Designing a minibinder for a spermine/spermidine acetyltransferase

This site poses a problem of mixed chemistry. Acidic side chains, which are costly to bury without a partner, lie close to prolines, valine, methionine and tyrosines, which offer surface to pack against. The target is a spermine/spermidine acetyltransferase from Acholeplasmataceae, and the binder is an 87-residue miniprotein.

Target sequence: MEYIEIDKKHPPLEVLNLTLKDNQKAYLDPLPVMLKEYENKDQWKAFSIHLDDECHTTIGFAISGRHGNHNTWIEDLMIDKNYQGKGYGTEAIKHLITFLVDTYHIKHVYLSCCSTNTYAFNIYSKLGFKKTNRVNEYNEDILVYTVK

Starting binder: SDEEERRRELARVLREIIPALEEYGADPRDIRMIEDLIEGRVPESKFWRAIRVVLRQLRRQGMLEAYREVLRIVLGDEDLNVRLPSQ

Predicted starting complex, target first:
């Protein structure tokens, strides 16, 4: 897959057109609101996610970055509903971990997951993320991956 | 300015919804954050994070009209490409 940094102030139309399954919409805010949070934060990058097909099909979106000197985050990751269940989300998380380590040289990668999102939690757990017993502002579990 | 007027409109809407959120048992920390938004005490760097808290509370409580109104205010009509969940 290809990952392209997007302009948070002027997101591409194909990113704005990404869709979730109806039962997943409760776990993510509207994409324009997510982008506004990070619009003026240079330590946070937004990416469009593309297949290596002839059309470079846009299948997803992610926001990741640094909070302070000790914490990197995968804040928002979505894969379009028509491309889910194919391992693309797992591949994206692995890429973002590598990107964050290479960019910031910080060994801890954090994300949050609603306790009711068992699908996402199983993916993160299999990748080696572990609960921290803390919650974020949305009362979601905070998980950590430590690069060895 | 347009942003100042938008902030005043947001504050008006937030004042109207606080009683309902309290009645529904919203976390007191979320209510304090909404009060800080109303009074302009939320730093610019945390403004959108606070808006996301508001939107998630409104969605959780099924207050979809208020949800749409907050979105309209903070994004403007032109930026509303986001579809609300089907009813």
């Amino acid at each position: 897959m290809e990952y392209i940094e997007i302009d948070k102030k002027h997101p591409p139309l194909e990113v704005l057109n990404l869709t979730l399954k109806d039962n997943q919409k409760a776990y993510l805010d509207p994409l324009p609101v997510m982008l506004k949070e990070y619009e003026n934060k240079d330590q946070w990058k937004a990416f469009s996610i593309h297949l290596d097909d002839e059309c470079h099909t846009t299948i997803g979106f992610a926001i990741s970055g640094r909070h302070g000197n000790h914490n990197t985050w995968i804040e928002d990751l979505m894969i379009d509903k028509n491309y889910q269940g194919k391992g693309y989300g797992t591949e994206a998380i692995k890429h973002l971990i590598t990107f964050l380590v290479d960019t910031y040289h910080i060994k801890h990668v954090y994300l949050s997951c609603c306790s009711t999102n068992t699908y996402a939690f199983n993916i993160y757990s299999k990748l080696g993320f572990k609960k921290t017993n803390r919650v974020n502002e949305y009362n979601e579990d905070i998980l950590v991956y430590t690069v060895k | 300015s347009d942003e100042e007027e938008r902030r005043r409109e947001l504050a008006r809407v937030l004042r109207e919804i606080i009683p309902a959120l309290e009645e529904y048992g919203a976390d007191p920390r979320d209510i304090r954050m909404i009060e800080d938004l109303i009074e302009g005490r939320v730093p610019e760097s945390k403004f959108w994070r606070a808006i996301r808290v508001v939107l998630r509370q409104l969605r959780r409580q099924g207050m979809l009209e208020a949800y749409r109104e907050v979105l309209r205010i903070v994004l403007g009509d032109e930026d509303l490409n986001v579809r609300l969940p089907s009813q």

All structures and outcomes here are computed, with effects on binding estimated from modelled interfaces rather than measured.

In the starting model, the binder's third helix presents W48, R49, R52, V53, L55, R56 and R59 to the target, while L71 and L75 of its fourth helix rest on the target's P30–K36 stretch. Each design makes paired mutations in the best design so far, initially the starting binder. Mutations are always in the binder.

1. What is the net effect on binding of W48→E with Y67→M? Prediction: a large loss. The binder's W48 lies against the target's V33, K36 and E37, whereas its Y67 only grazes target P30. The variant cannot be placed reliably. Glutamate probably gives up the ring's broad packing and brings negative charge near target E37, though the methionine may contribute too.

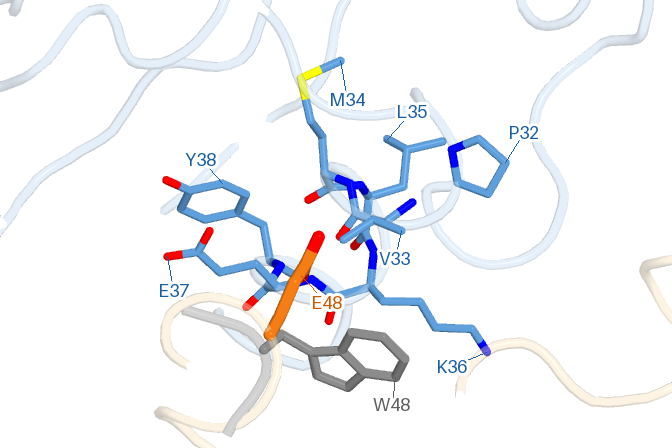
W48→E, with the variant laid onto the earlier pose near target V33, K36 and E37; in the close-ups the old side chain is gray, the new one orange and the target's residues blue. Each close-up shows one of several predicted models, with close polar atoms joined by dashes; the text goes by what most predictions agree on, which may be fewer bonds.

2. R49→Q with R83→Y: gain, loss or wash? Prediction: a large gain. Glutamine gives up arginine's salt bridges to the target's E37, E75 and E137, keeping a hydrogen bond and packing with E137. In the binder's tail loop, Y83 settles on target P30 and P32, where arginine had no lasting contact. The pose shifts, and binder R52 trades target D76 for E75. Aromatic rings pack well on proline, a plausible source of the gain, but neither mutation is tested alone. Both are carried forward.

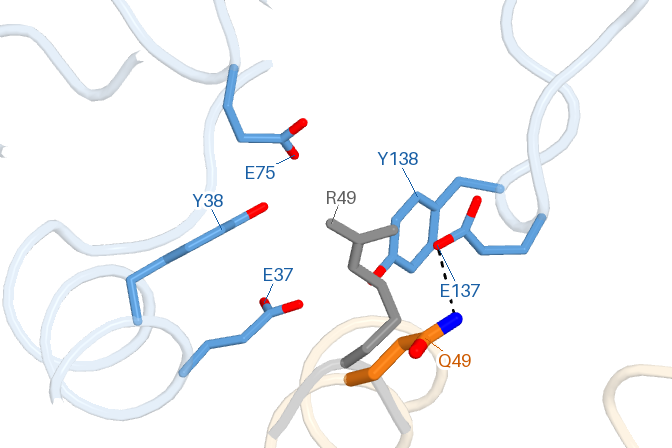
R49→Q beside target E37, Y38, E75, E137 and Y138.

3. Would a variant with R56→Y and L75→V outcompete the best design so far? Prediction: no, it would lose by a wide margin. The binder's R56 pairs with target D29 and E140, and its L75 covers target P32 and V33. No dependable pose emerges. Tyrosine cannot balance those acids and valine has less reach than leucine, so either could be responsible.

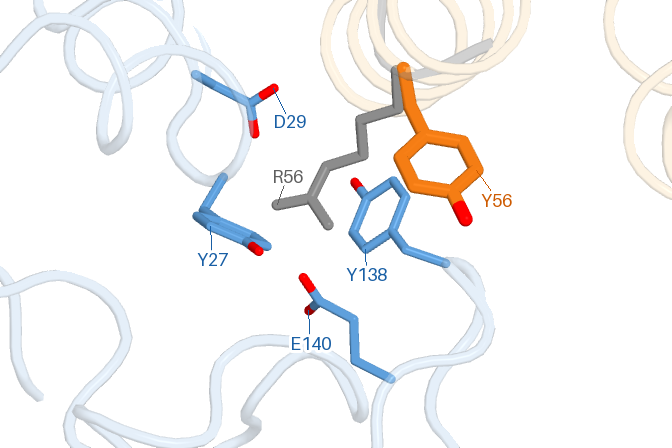
R56→Y, with the variant laid onto the earlier pose near target D29, Y138 and E140.

4. How would Q49→E with L75→K change engagement with the target? Prediction: it weakens greatly. The model finds no convincing placement. Glutamate would face the target's E137 with a like charge where glutamine offered a hydrogen bond, and lysine would put a charge on the target's nonpolar P32 and V33.

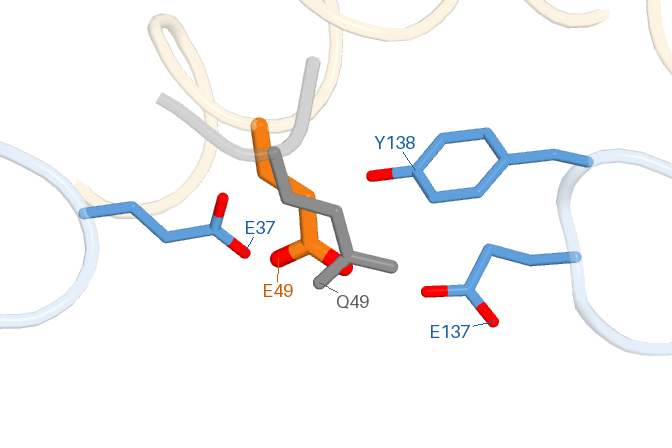
Q49→E beside target E37, E137 and Y138.

5. What do R52→Y and R59→Y together do to binding? Prediction: a large net loss. The binder's R52 forms salt bridges with target D29, E37 and E75, and its R59 also pairs with D29. With tyrosine at both positions, the pose is unresolved. Removing so much positive charge likely leaves these acids poorly compensated.

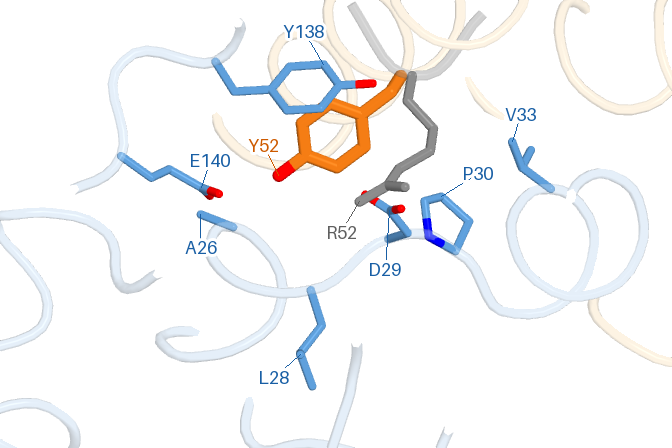
R52→Y near target D29, P30, V33 and Y138.

6. Is R59→N with Y83→A a gain, a loss or a wash? Prediction: a loss. Asparagine only skims the target's K25 and A26, losing arginine's salt bridge to D29 and its hydrogen bond to the A26 backbone. Alanine still meets target P32 but no longer P30. Both side chains are smaller, and reduced coverage may explain the result.

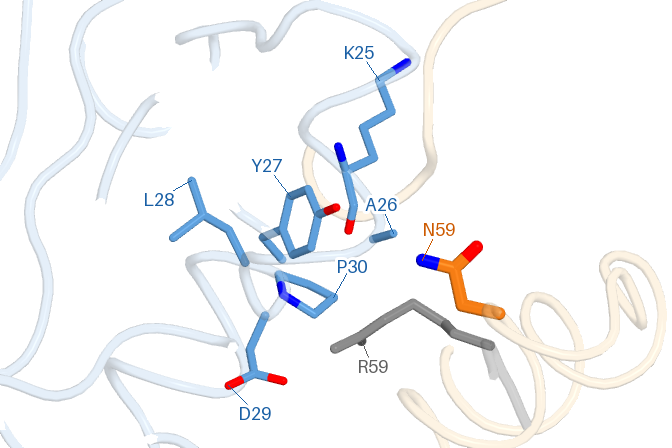
R59→N beside target K25, A26 and D29.

7. Would Q49→R with R59→M outcompete the best design so far? Prediction: yes, plausibly it would. The restored R49 forms salt bridges with the target's E37, E75 and E137 and a hydrogen bond with Y38. Methionine lacks the bridge to target D29 but still packs against A26, and binder L55 now reaches target P30. Arginine seems well matched to the acidic cluster, which suggests that the earlier gain owed more to Y83 than to Q49. Both mutations are kept.

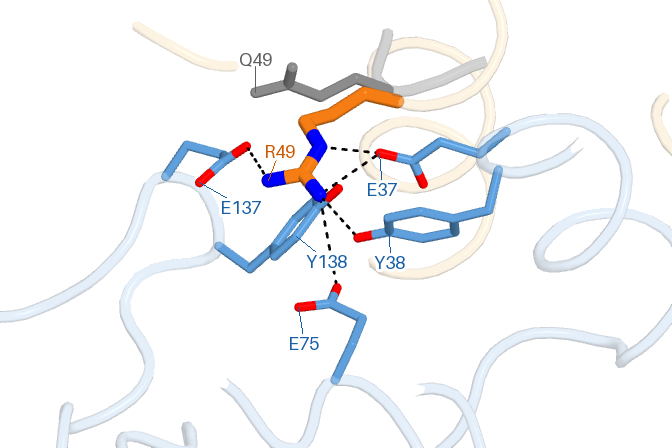
Q49→R beside target E37, Y38, E75 and E137.

8. How is engagement affected by R52→V with L84→E? Prediction: it is much weaker. Valine keeps contact with the target's V33 and M34 but loses the salt bridges to D29, E37 and E75 and the hydrogen bond to Y138. In the binder's tail, E84 loses the backbone hydrogen bond that L84 made to target K25, and the pose shifts. Nonpolar contact alone appears insufficient at 52, although the tail change may share the cost.

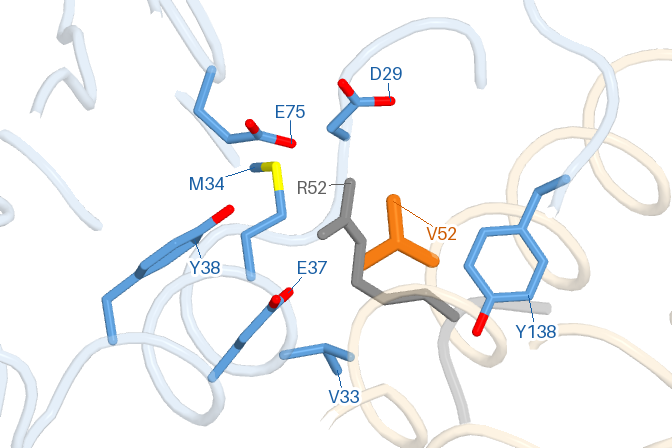
R52→V among target D29, V33, M34, E37, E75 and Y138.

9. What is the net effect of R52→F with Y83→W? Prediction: a large loss of binding. No trustworthy pose is found. Phenylalanine offers bulk but no charge to the target acids around binder position 52, and tryptophan may fit target P30 and P32 less well than tyrosine. The former explanation agrees with the other replacements of R52.

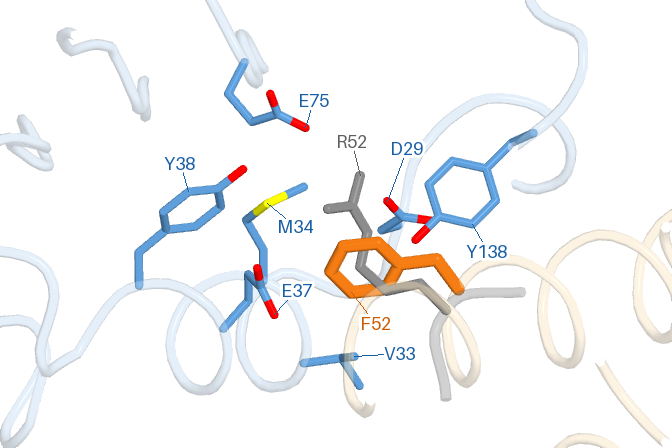
R52→F among target D29, V33, E37, E75 and Y138.

10. R49→Y with L55→F: gain, loss or wash? Prediction: a large loss. Tyrosine packs on the target's E37, E137 and Y138 and makes hydrogen bonds there, but the salt bridges are gone. Phenylalanine touches target P30 and V33 as leucine did, while binder R52 loses V33. Since uncharged glutamine was tolerated at 49, crowding by the rings may matter as well as lost charge.

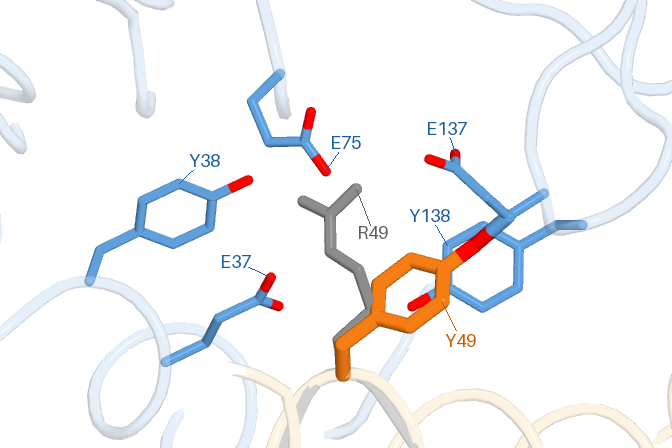
R49→Y beside target E37, E75, E137 and Y138.

11. Would R60→W with S86→Y outcompete the best design so far? Prediction: no, it would fall far behind. The binder's R60 hydrogen-bonds to the backbone of target Y138, whereas tryptophan turns to target A26. Binder S86 hydrogen-bonds to target D22 through both side chain and backbone, but tyrosine only brushes it. Binder V82 also loses its bond to target K25, so a loosened tail is one possible cause.

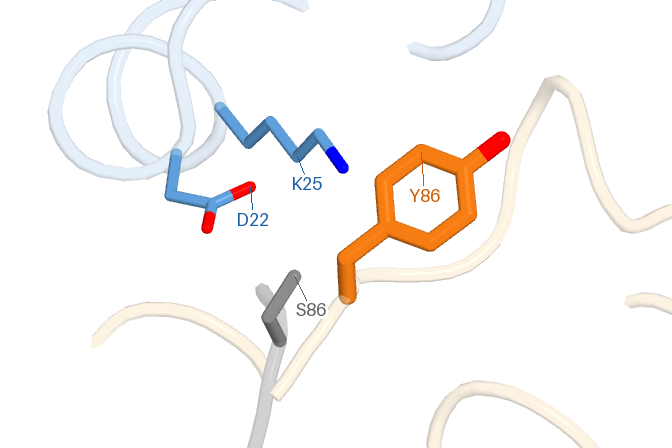
S86→Y beside target D22 and K25.

12. How would V53→F with L84→Q change engagement? Prediction: it weakens. Phenylalanine rests on the target's Y138 as valine did, but binder R52 loses its hold on that tyrosine, perhaps displaced by the ring. Glutamine touches target T19 and gives up the backbone hydrogen bond to K25.

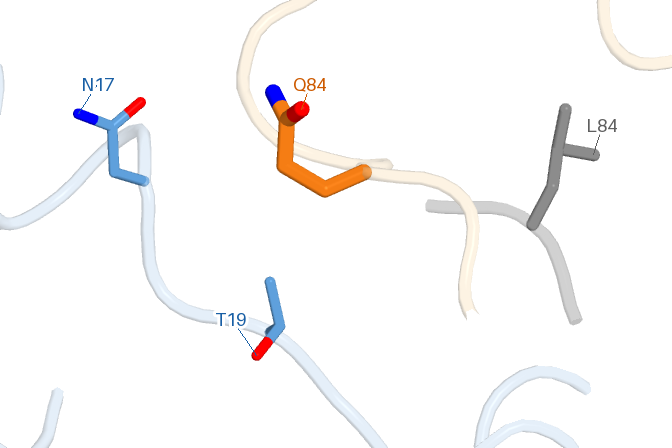
L84→Q, with the old binder laid onto the new pose near target N17 and T19.

13. What happens to binding with R29→L and L75→I? Prediction: essentially no net effect. The binder's R29, on its second helix, hardly reaches target N139, so little is at stake there. Isoleucine keeps target P32 while losing V33, and its leucine-like size and character probably make it tolerable. Neither mutation is kept.

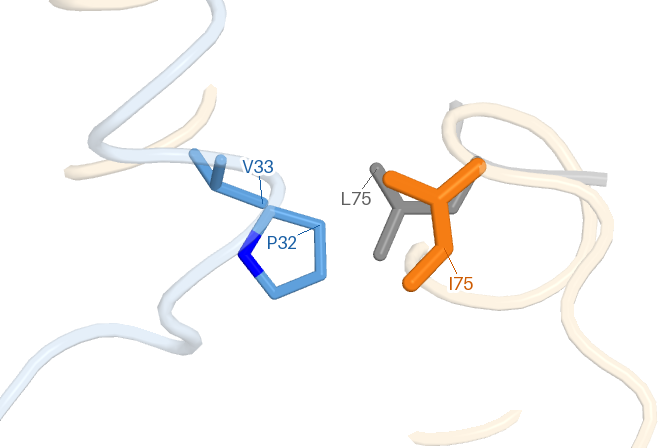
L75→I beside target P32 and V33.

14. Is L55→S with M59→Q a gain, a loss or a wash? Prediction: a large loss. Serine loses leucine's contact with the target's P30 and V33. Glutamine still lies against target A26, though with a polar tip, and binder R60 lets go of target Y138. Thinner nonpolar cover over this patch is a likely cause.

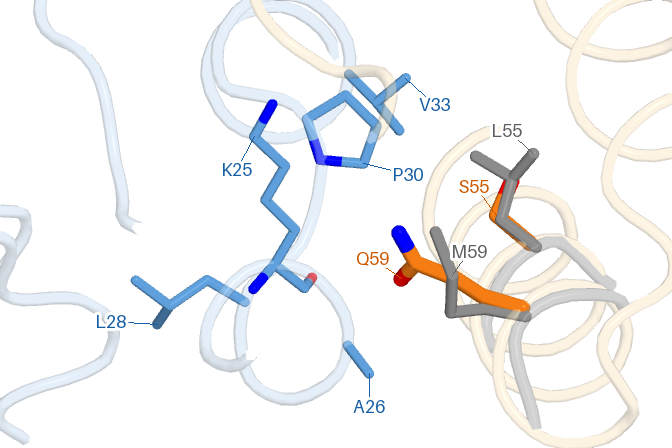
M59→Q and L55→S near target A26, P30 and V33.

15. Would V53→R with V82→K outcompete the best design so far? Prediction: yes, plausibly it would. Arginine packs on the target's Y138 as valine did, with no new salt bridge. Lysine trades packing on target T19 for a hydrogen bond to the L16 backbone, and keeps its own backbone bond to K25. The new bond and extra positive charge near an acidic site may outweigh the contacts lost by binder L55 and R60. Both mutations are carried forward.

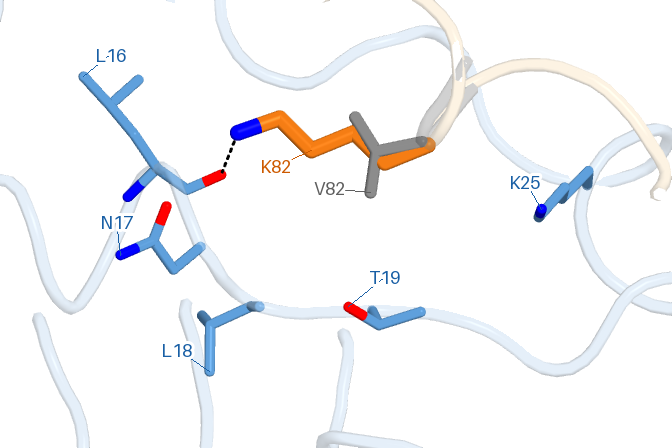
V82→K beside target L16, T19 and K25.

16. How would R53→I with R56→K alter engagement? Prediction: it stays about the same. Isoleucine still packs on the target's Y138, and lysine preserves the salt bridges to D29 and E140. This suggests that 53 need not be charged and that either basic residue serves at 56. The best design so far keeps its arginines.

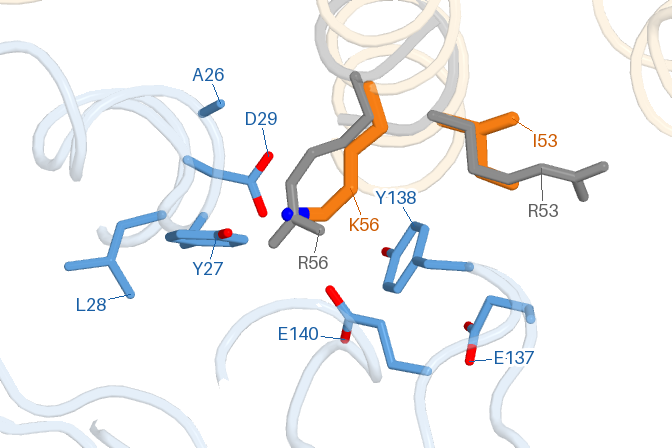
R56→K and R53→I near target D29, Y138 and E140.

17. What is the net effect on binding of L75→Y with P85→I? Prediction: a large loss. Tyrosine keeps the target's P32 but exchanges V33 for K36. Isoleucine loses proline's faint contact with target D22 and K25, and binder S86 loses its backbone bond to D22. Isoleucine at 75 also gave up V33 without harm, so the ring's bulk or a less constrained tail is a likelier cause.

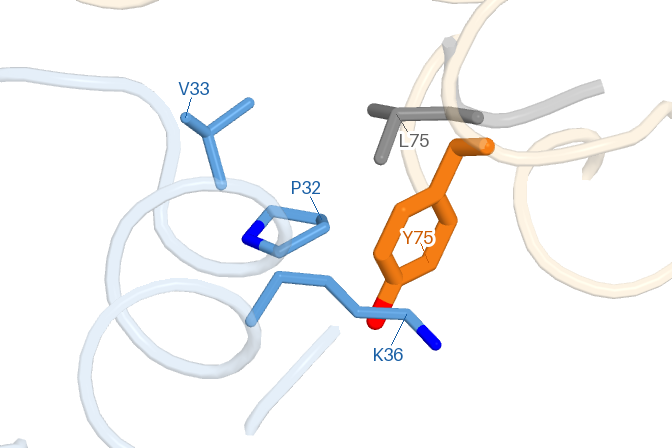
L75→Y beside target P32, V33 and K36.

18. K82→V with P85→S: gain, loss or wash? Prediction: a loss. Valine packs on the target's L16 but lacks the hydrogen bonds to L16 and K25, and serine makes no lasting contact. The tail rearranges, with binder L84 releasing target K25 and binder S86 moving from target D22 to L16 and N17. Lysine's bonding, proline's rigidity or both may help to position this loop.

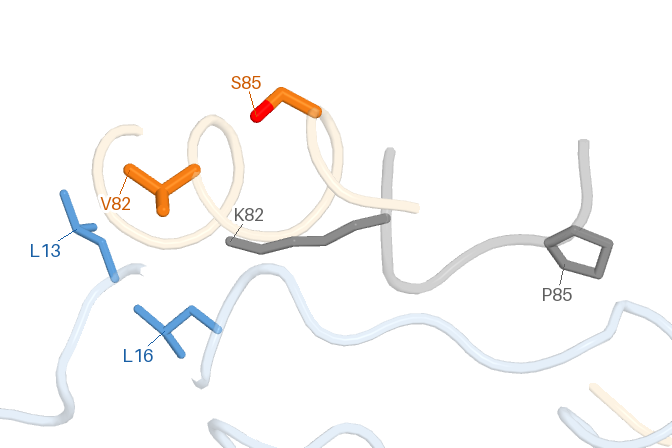
K82→V and P85→S, with the old binder laid onto the new pose near target L13 and L16.

The best design overall is design 15, which differs from the start by V53→R, R59→M, V82→K and R83→Y. Its interface is modelled with confidence, and it is predicted to bind far better than the starting binder.

Final binder: SDEEERRRELARVLREIIPALEEYGADPRDIRMIEDLIEGRVPESKFWRAIRRVLRQLMRQGMLEAYREVLRIVLGDEDLNKYLPSQ

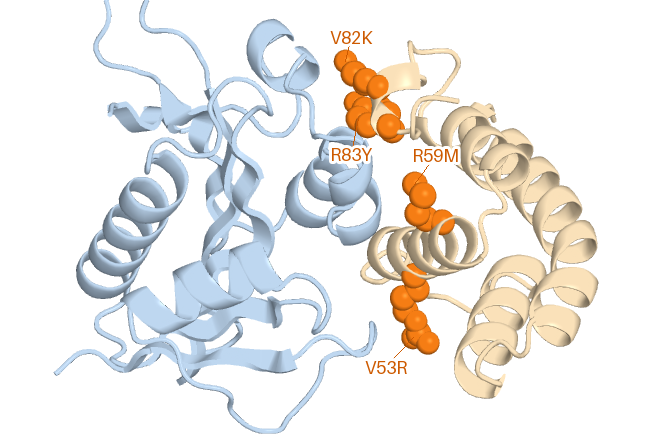
The whole final complex, with the target pale blue, the binder pale orange and the side chains that differ from the start as orange spheres.

What does this target want from a binder? Because mutations come in pairs, single-position preferences are inferences, but the predictions favor a positively charged third helix. Binder R52 pairs with the target's D29, E37 and E75, and every design that replaces it fares far worse. Arginine is also favored at binder position 49, facing target E37, E75 and E137, although glutamine is tolerated. Arginine or lysine suits 56, facing target D29 and E140.

Around those charges, the predictions favor well-fitted packing: binder W48 on target V33, K36 and E37, M59 on target A26, and Y83 on target P30 and P32. They also favor keeping leucine at binder position 55, and leucine or isoleucine at 75, beside this nonpolar patch. Position 53 accepts arginine or isoleucine against target Y138. In the binder's tail, the favored K82, L84, P85 and S86 maintain hydrogen bonds to target L16, K25 and D22.

The predictions argue against acidic residues facing the target's acids, against small polar or charged residues at binder positions 55 and 75, and against adding aromatic bulk along the third helix.